Researcher: The target is DNA polymerase III subunits gamma and tau from Litoreibacter, possibly just one domain.

Target sequence: MKFSTKEDLEIPIDDAFSMLSDFDGFERAILRRGADVARTDKMDHVGVGMSWKARATVRGKKRDFDAKLVEYDRPNQMLFEVKTKNMASTFLVELVPLSRARTRMRIELDVKPQTLSARLLMQSAKLARNTLNRRYKTRIAHFASDLEERHKKGMRTAGVS

Starting minibinder: NSESEEEELEELIEEAEELAEELEELIEEFEESGGDDEELEEKIKKVENQLAEVIEETLLYFF

The predicted pose of the binder on its target:
Amino acid sequence: MKFSTKEDLEIPIDDAFSMLSDFDGFERAILRRGADVARTDKMDHVGVGMSWKARATVRGKKRDFDAKLVEYDRPNQMLFEVKTKNMASTFLVELVPLSRARTRMRIELDVKPQTLSARLLMQSAKLARNTLNRRYKTRIAHFASDLEERHKKGMRTAGVS
Amino acid sequence: NSESEEEELEELIEEAEELAEELEELIEEFEESGGDDEELEEKIKKVENQLAEVIEETLLYFF
């Protein structure tokens, strides 16, 4: 099952990509929210092969997932593989310049069941696809708004107006 | 605690299957009415939303 949405950012493409690839920043934010995340690779630079193990609480239960960066094409796109016991997912971030100051961000989630139980869940999910798609778009719109706000604050801090 | 996690996932799947069956029955009823029953349409939306909540907690929580 695939979810895809586009958001137009008032952010130049190189700045947008830098914000979206600030993995140390994302790791710190995840830890602040009380979830666990740790690197599972030994790389000393950003690129394909970076990996994480994370633990988040879902419906009162802690769940583990593994993530890998499998494509890293600055400033155009990143592709992640995210795996749990029951699901294998890909998470695509694609950037296209609209102008020198504006970027179109496409975020795509593709979820593939790995077990019989997960396949049954995904069959049920098809009946709620329209609602799930609306919720996905809303969440990505909020994420895009937060990116723009942080970029605007970063410009004020650096003395750029 | 993999046994406990497996049991809870099974409960979520069972809940989703029950909601999906209810939704399919309501859709059949709505189609038999000629697609003109407001009460059935409202029930369909409600059950679809409940199903989406169950699915979202297992698939889309990360967003």

All structures and effects on binding here are computed, not measured.

What does E48G+A52E do in the binder's second helix?

Modeller: It ranks worse, so the starting design remains the parent sequence. Neither has a reliable placement on the target, so contacts cannot explain the difference. Glycine generally destabilizes helices, which may contribute.

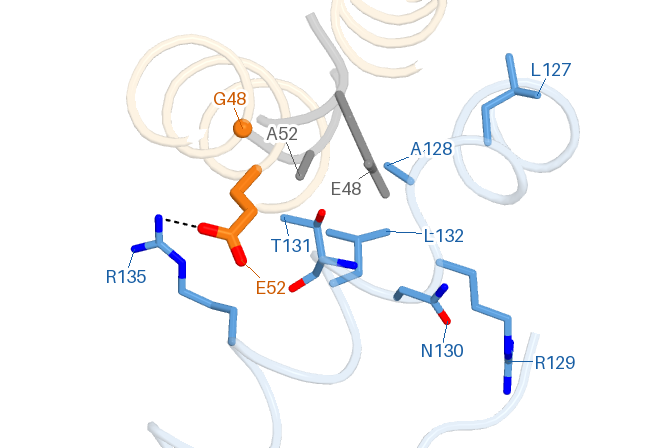
E48G+A52E near target Ala128, Thr131 and Leu132, with old side chains gray, new ones orange and target residues blue. Dashes in these pictures mark polar contacts in a single prediction; the discussion ignores those that don't recur across predictions.

Researcher: And E6T+N49S+A52F, spanning both helices?

Modeller: That mutant is predicted to bind worse and is dropped. It brings in two small hydroxyl side chains and an aromatic ring, but the docking is still too uncertain to interpret.

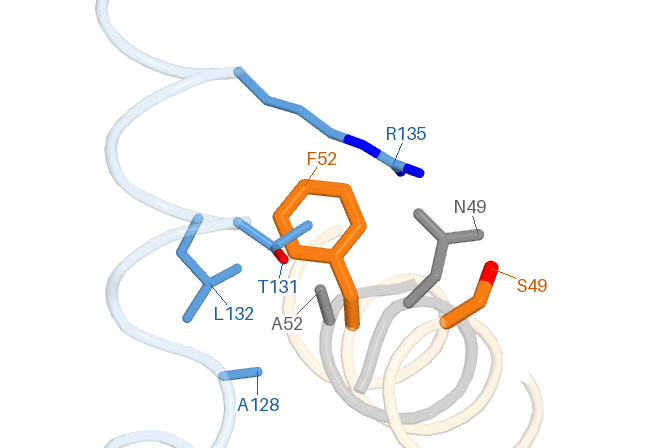
A52F and N49S with target Thr131, Leu132 and Arg135.

Researcher: What about L9I in the first helix?

Modeller: It ranks about the same, and Leu9 stays. Trading one hydrophobic isomer for another leaves the binding position unresolved.

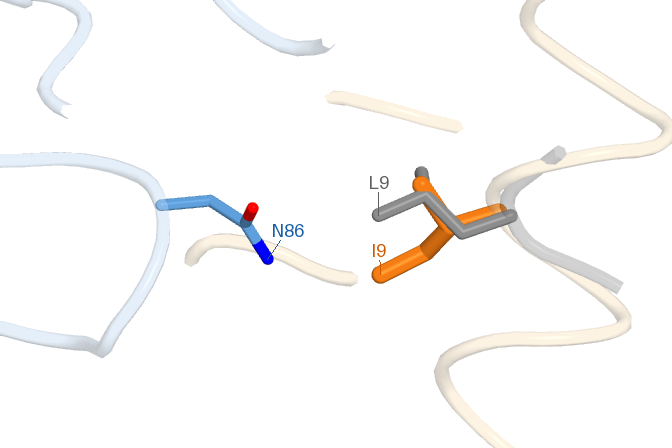
L9I with target Asn86.

Researcher: How does N49E+E53D fare in the second helix?

Modeller: It ranks better and becomes the parent sequence. A credible complex now appears, with binder Glu49 forming salt bridges to target Arg134 and Arg135, and binder Asp53 also pairing with Arg135. Acids one turn apart plausibly suit this positive stretch of target helix, though the edits cannot be credited separately.

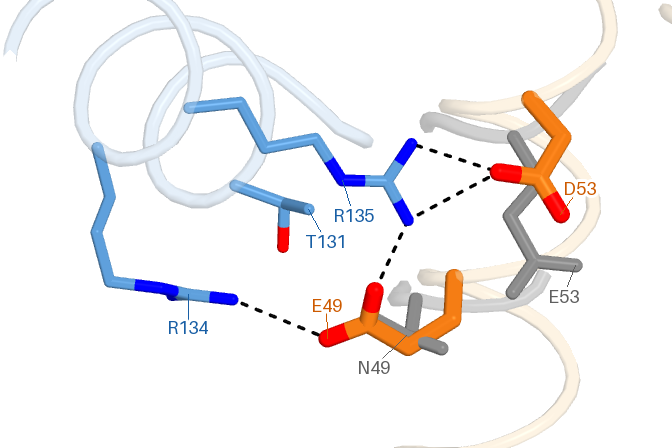
N49E+E53D with target Thr131, Arg134 and Arg135.

Researcher: What happens with I13V+E17Q in the first helix?

Modeller: The pair is expected to help and is carried forward. Binder Ile13 rested against target Ser117 and Leu121; the smaller valine keeps both and adds Leu120. Binder Gln17, like the glutamate before it, only grazes target Leu120 and Ser124. A closer fit or less charge beside this uncharged patch could explain the gain.

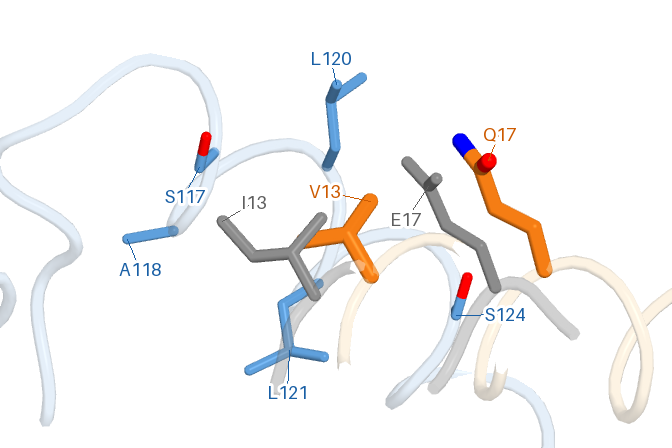
I13V+E17Q with target Ser117, Leu120, Leu121 and Ser124.

Researcher: And E5D in the first helix, combined with V47T+Y61I in the second?

Modeller: This mutant is predicted to bind better, so all three join the parent sequence. Binder Glu5 skimmed target Lys62 and Lys85, whereas Asp5 lies against target Lys61 in a salt bridge. Binder Tyr61 touched target Val58, while Ile61 meets target Arg59 and Lys61. Position 47 has no consistent partner before or after.

The binder also repositions: its Ala20, Ile55 and Leu59 gain target Leu127, Ser124 and Leu121 respectively, while its Val13 leaves Ser117. The benefit may lie in this overall reseating.

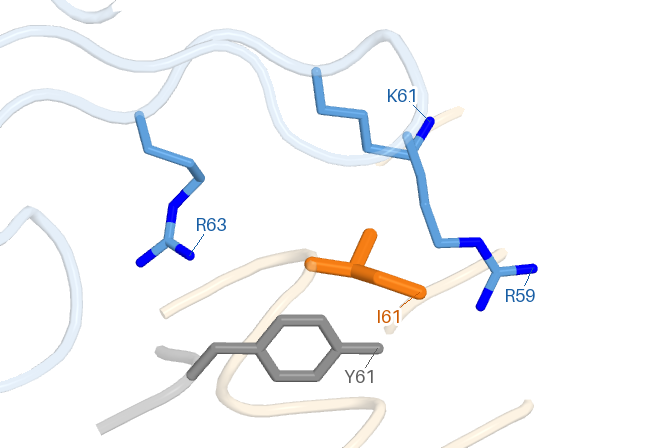
Y61I with target Arg59, Lys61 and Arg63, the old binder overlaid on the new pose.

Researcher: What does F62M do at the end of the second helix?

Modeller: It ranks higher, and Met62 is kept. Binder Phe62 lay against target Lys61, its backbone hydrogen-bonded to Asn86. Methionine nestles among target Asn86, Met87, Ser117, Ala118 and Leu121, and the backbone bond moves to Thr84. A flexible hydrophobic chain probably fits here more easily than a rigid ring.

Binder Ser4, Asp5 and Glu6 also gain polar links to target Lys61, Arg63 and Lys85 respectively, although some packing elsewhere is lost.

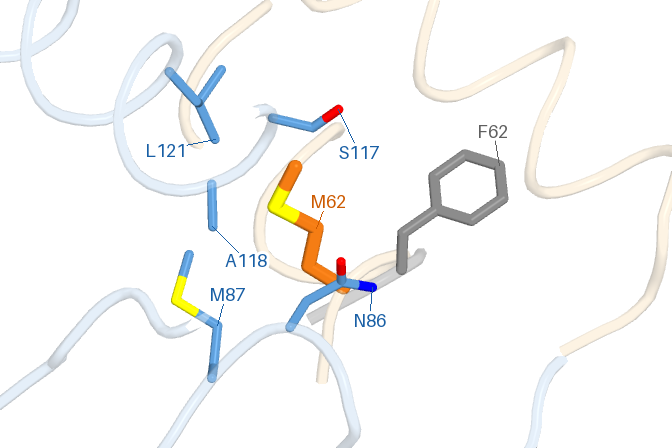
F62M with target Asn86, Met87, Ser117, Ala118 and Leu121, the old binder superimposed on the new pose.

Researcher: How about L9T+E48Q, one edit in each helix?

Modeller: It ranks far lower and is discarded. Binder Thr9 hydrogen-bonds to target Asn86, which leucine only brushed. However, binder Glu48 sat against target Ala128 and Thr131, hydrogen-bonding to Thr131's side chain and backbone, and glutamine retains only glancing contact. Losing those bonds is a likely cost, though Thr9 may share the blame.

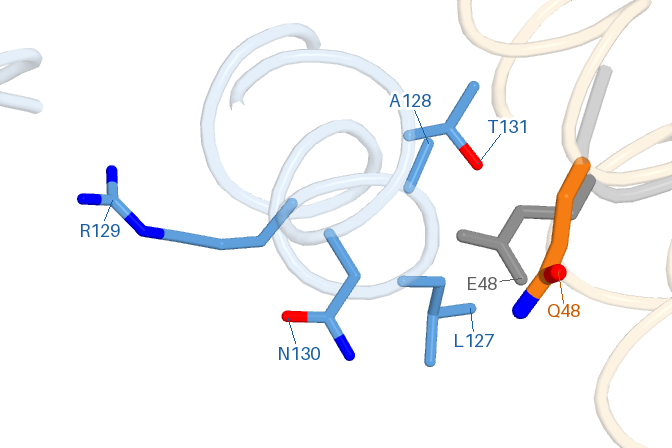
E48Q with target Leu127, Ala128 and Thr131.

Researcher: And E11M+L59F, again one per helix?

Modeller: That is expected to hurt, so the parent sequence stands. Neither side chain at binder position 11 engages the target consistently. Binder Phe59 keeps leucine's contacts with target Met87 and Leu121 and adds Met122. The contacts show no obvious penalty; the ring may fit awkwardly, or an exposed methionine may be unfavorable.

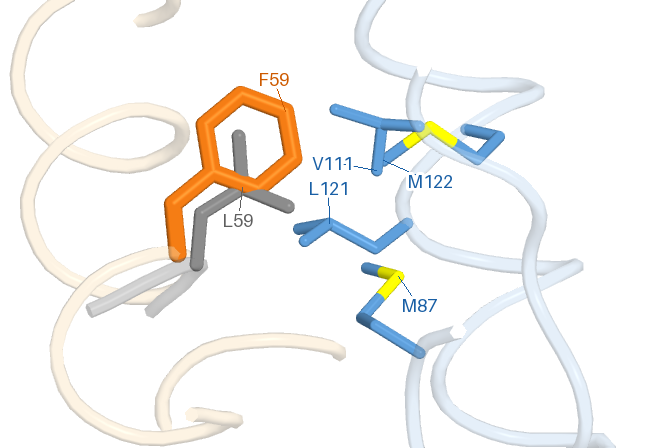
L59F with target Met87, Val111, Leu121 and Met122.

Researcher: What about D53N+L60D in the second helix?

Modeller: It is predicted to bind much worse and is set aside. Binder Asn53 makes a hydrogen bond to target Arg135 where aspartate made a salt bridge. Binder Asp60 still touches target Val58, as leucine did, and pairs with Arg59. Meanwhile binder Glu8 loses its bridges to Arg59 and Arg63, and binder Leu12 leaves Arg59. The new acid may compete for an arginine that was already well partnered.

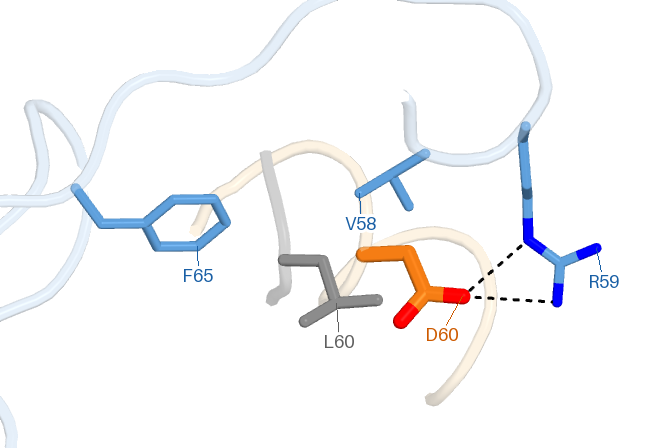
L60D with target Val58, Arg59 and Phe65.

Researcher: And if the combination is E24I+L60D?

Modeller: This also ranks far worse and is not kept. In the first helix, binder Ile24 leans on target Leu127 just as glutamate did. Binder Asp60 again touches target Val58 and bridges to Arg59, adding a backbone hydrogen bond to Arg63. Despite some new contacts, binder Ser4, Glu6 and Glu8 lose their links to target Lys61, Lys85 and Arg63 respectively. The shared L60D is suspect, since a charge poorly suits hydrophobic Val58, but it never appears alone.

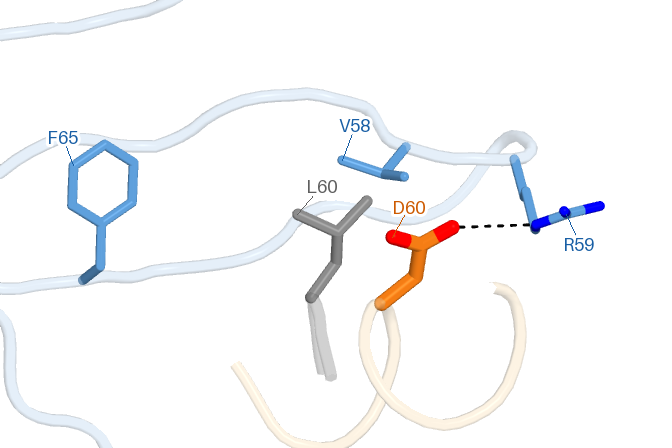
L60D beside target Val58, Arg59 and Phe65.

Researcher: What does A52V+E57K do in the second helix?

Modeller: It is expected to hurt badly, and neither edit is retained. Binder Val52 keeps alanine's contacts with target Thr131 and Leu132 and reaches Arg135. Binder Glu57 lay along target Arg59 in a salt bridge, whereas lysine hardly meets it. Binder Leu12 loses Arg59 too. Charge repulsion is a reasonable explanation, although valine might also crowd the interface.

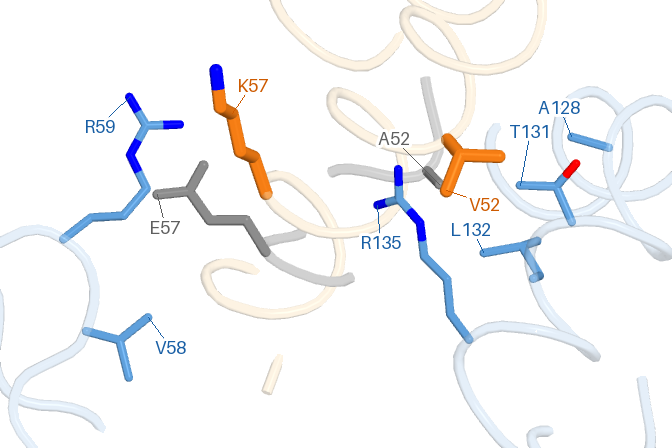
A52V+E57K with target Arg59, Thr131, Leu132 and Arg135.

Researcher: What about E8Y alone, in the first helix?

Modeller: The mutant ranks much lower, so Glu8 stays. That binder glutamate forms salt bridges with target Arg59, Lys61 and Arg63; tyrosine merely rests on Lys61. Binder Ser4 and Leu12 also lose their holds on target Lys61 and Arg59. As a single edit, this is good evidence that the basic cluster favors an acid here.

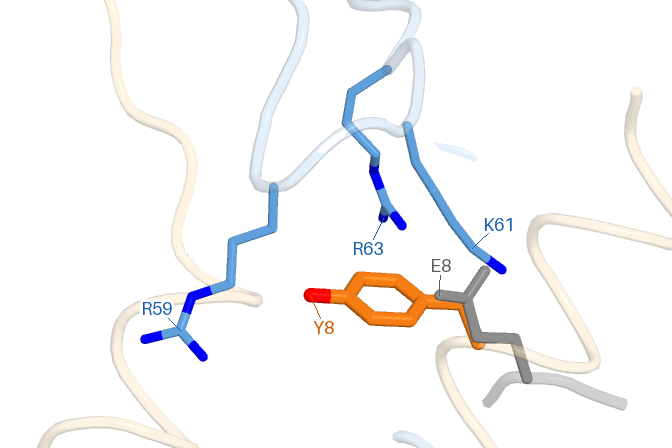
E8Y with target Arg59, Lys61 and Arg63.

Researcher: How does L9N+L60F fare?

Modeller: Predicted binding is far worse, and both leucines stay. Binder Asn9 trades leucine's faint contact with target Asn86 for a hydrogen bond to Ser117. Binder Phe60 leaves target Val58 for a site including Phe3, Leu109, Leu132 and Tyr136. The whole binder moves, breaking its Asp5 bridge to target Arg63 and its Glu8 bridge to Arg59. The ring's new surroundings apparently do not compensate for the rearrangement.

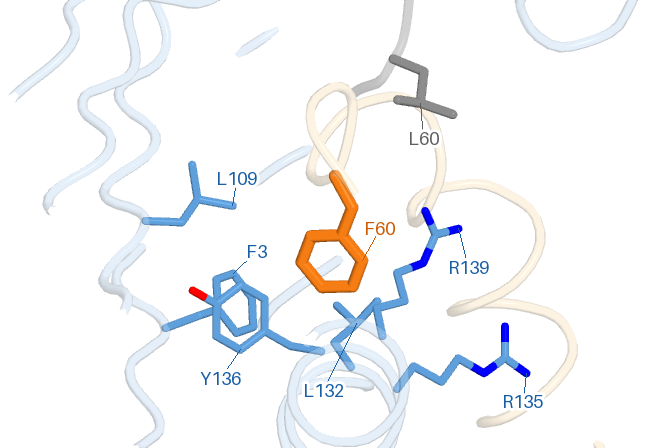
L60F with target Phe3, Leu109, Leu132 and Tyr136, the old binder overlaid on the new pose.

Researcher: And E56D+T58V in the second helix?

Modeller: It ranks much worse and is dropped. Binder Asp56 preserves the salt bridges to target Arg135 and Arg139 but lacks glutamate's contact with Leu132. Binder Val58 touches target Leu121, as threonine did. The binder settles differently, losing links from its Ser4, Asp5 and Glu8 to the basic cluster. Glutamate's extra length may matter, though either edit could be responsible.

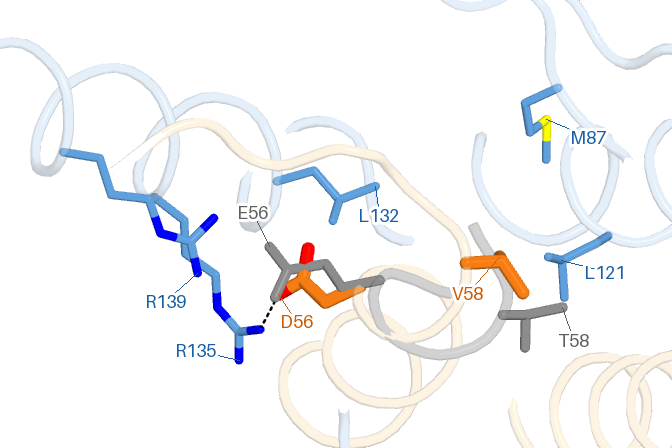
E56D+T58V with target Leu121, Leu132, Arg135 and Arg139.

Researcher: What about D37S, in the loop between the helices?

Modeller: Its rank is essentially unchanged, and the parent sequence keeps Asp37. Neither side chain has lasting contact with the target, which probably explains the indifference.

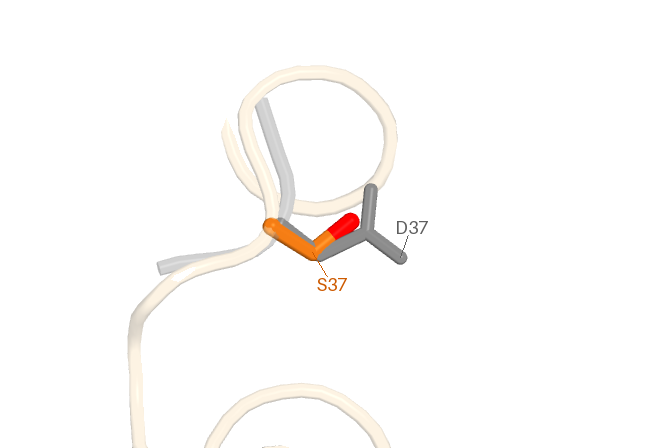
D37S, with no target residue near enough to draw.

Researcher: And A20R+E24D in the first helix?

Modeller: This mutant is predicted to bind far worse and is not adopted. Binder Arg20 keeps alanine's contact with target Ser124 and extends to Leu127, while the shorter Asp24 nearly loses glutamate's hold on Leu127. The binder is displaced, and its Ser4, Asp5 and Glu6 lose their polar links. Arginine's bulk and charge may suit this basic target poorly, but its effect cannot be separated from aspartate's.

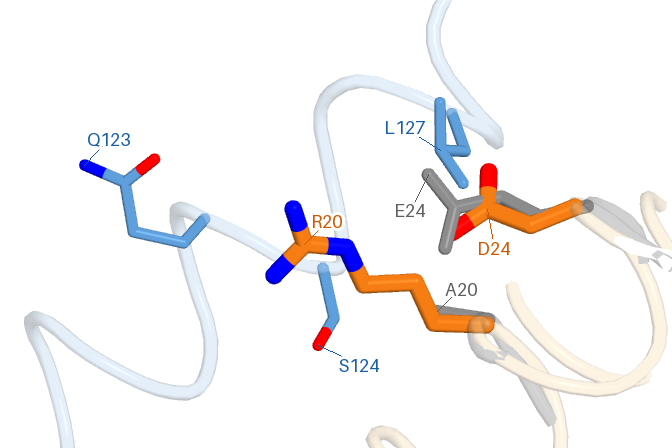
A20R+E24D with target Gln123, Ser124 and Leu127.

Researcher: Which design is best overall?

Modeller: The one carrying E5D+I13V+E17Q+V47T+N49E+E53D+Y61I+F62M. It ranks far higher than the start and has a confidently predicted interface.

Final sequence: NSESDEEELEELVEEAQELAEELEELIEEFEESGGDDEELEEKIKKTEEQLADVIEETLLIMF

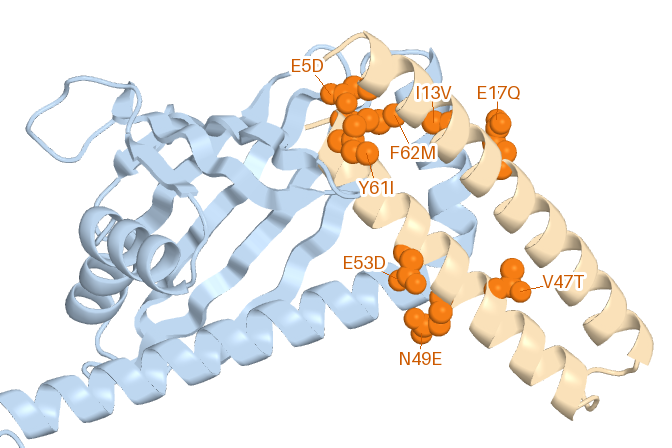
The final complex, with the target pale blue, the binder pale orange and side chains differing from the start as orange spheres.

Researcher: What does this target want from a binder?

Modeller: The predictions favor a hydrophobic center flanked by acids. On one side, binder Asp5, Glu8 and Glu57 engage the target's Arg59, Lys61 and Arg63 cluster, with Glu6 reaching Lys85. On the other, binder Glu49, Asp53 and Glu56 meet target Arg134, Arg135 and Arg139, while Glu48 hydrogen-bonds to Thr131.

In the center, binder Val13, Leu51, Ile55, Leu59 and flexible Met62 cover the target surface from Met87 to the helix bearing Leu121 and Leu127. Binder Leu60 and Ile61 meet target Val58, and binder Phe63 sits against target Phe65, Met87 and Val111. Small alanines fit binder positions 20 and 52.

The predictions argue against removing the interface acids' charge, shortening Glu24 or Glu56, enlarging those alanines, or putting aspartate or phenylalanine at position 60. Evidence is clearest for Glu8 and Met62, which were tested by single edits; the other preferences come from combined edits or modelled contacts alone.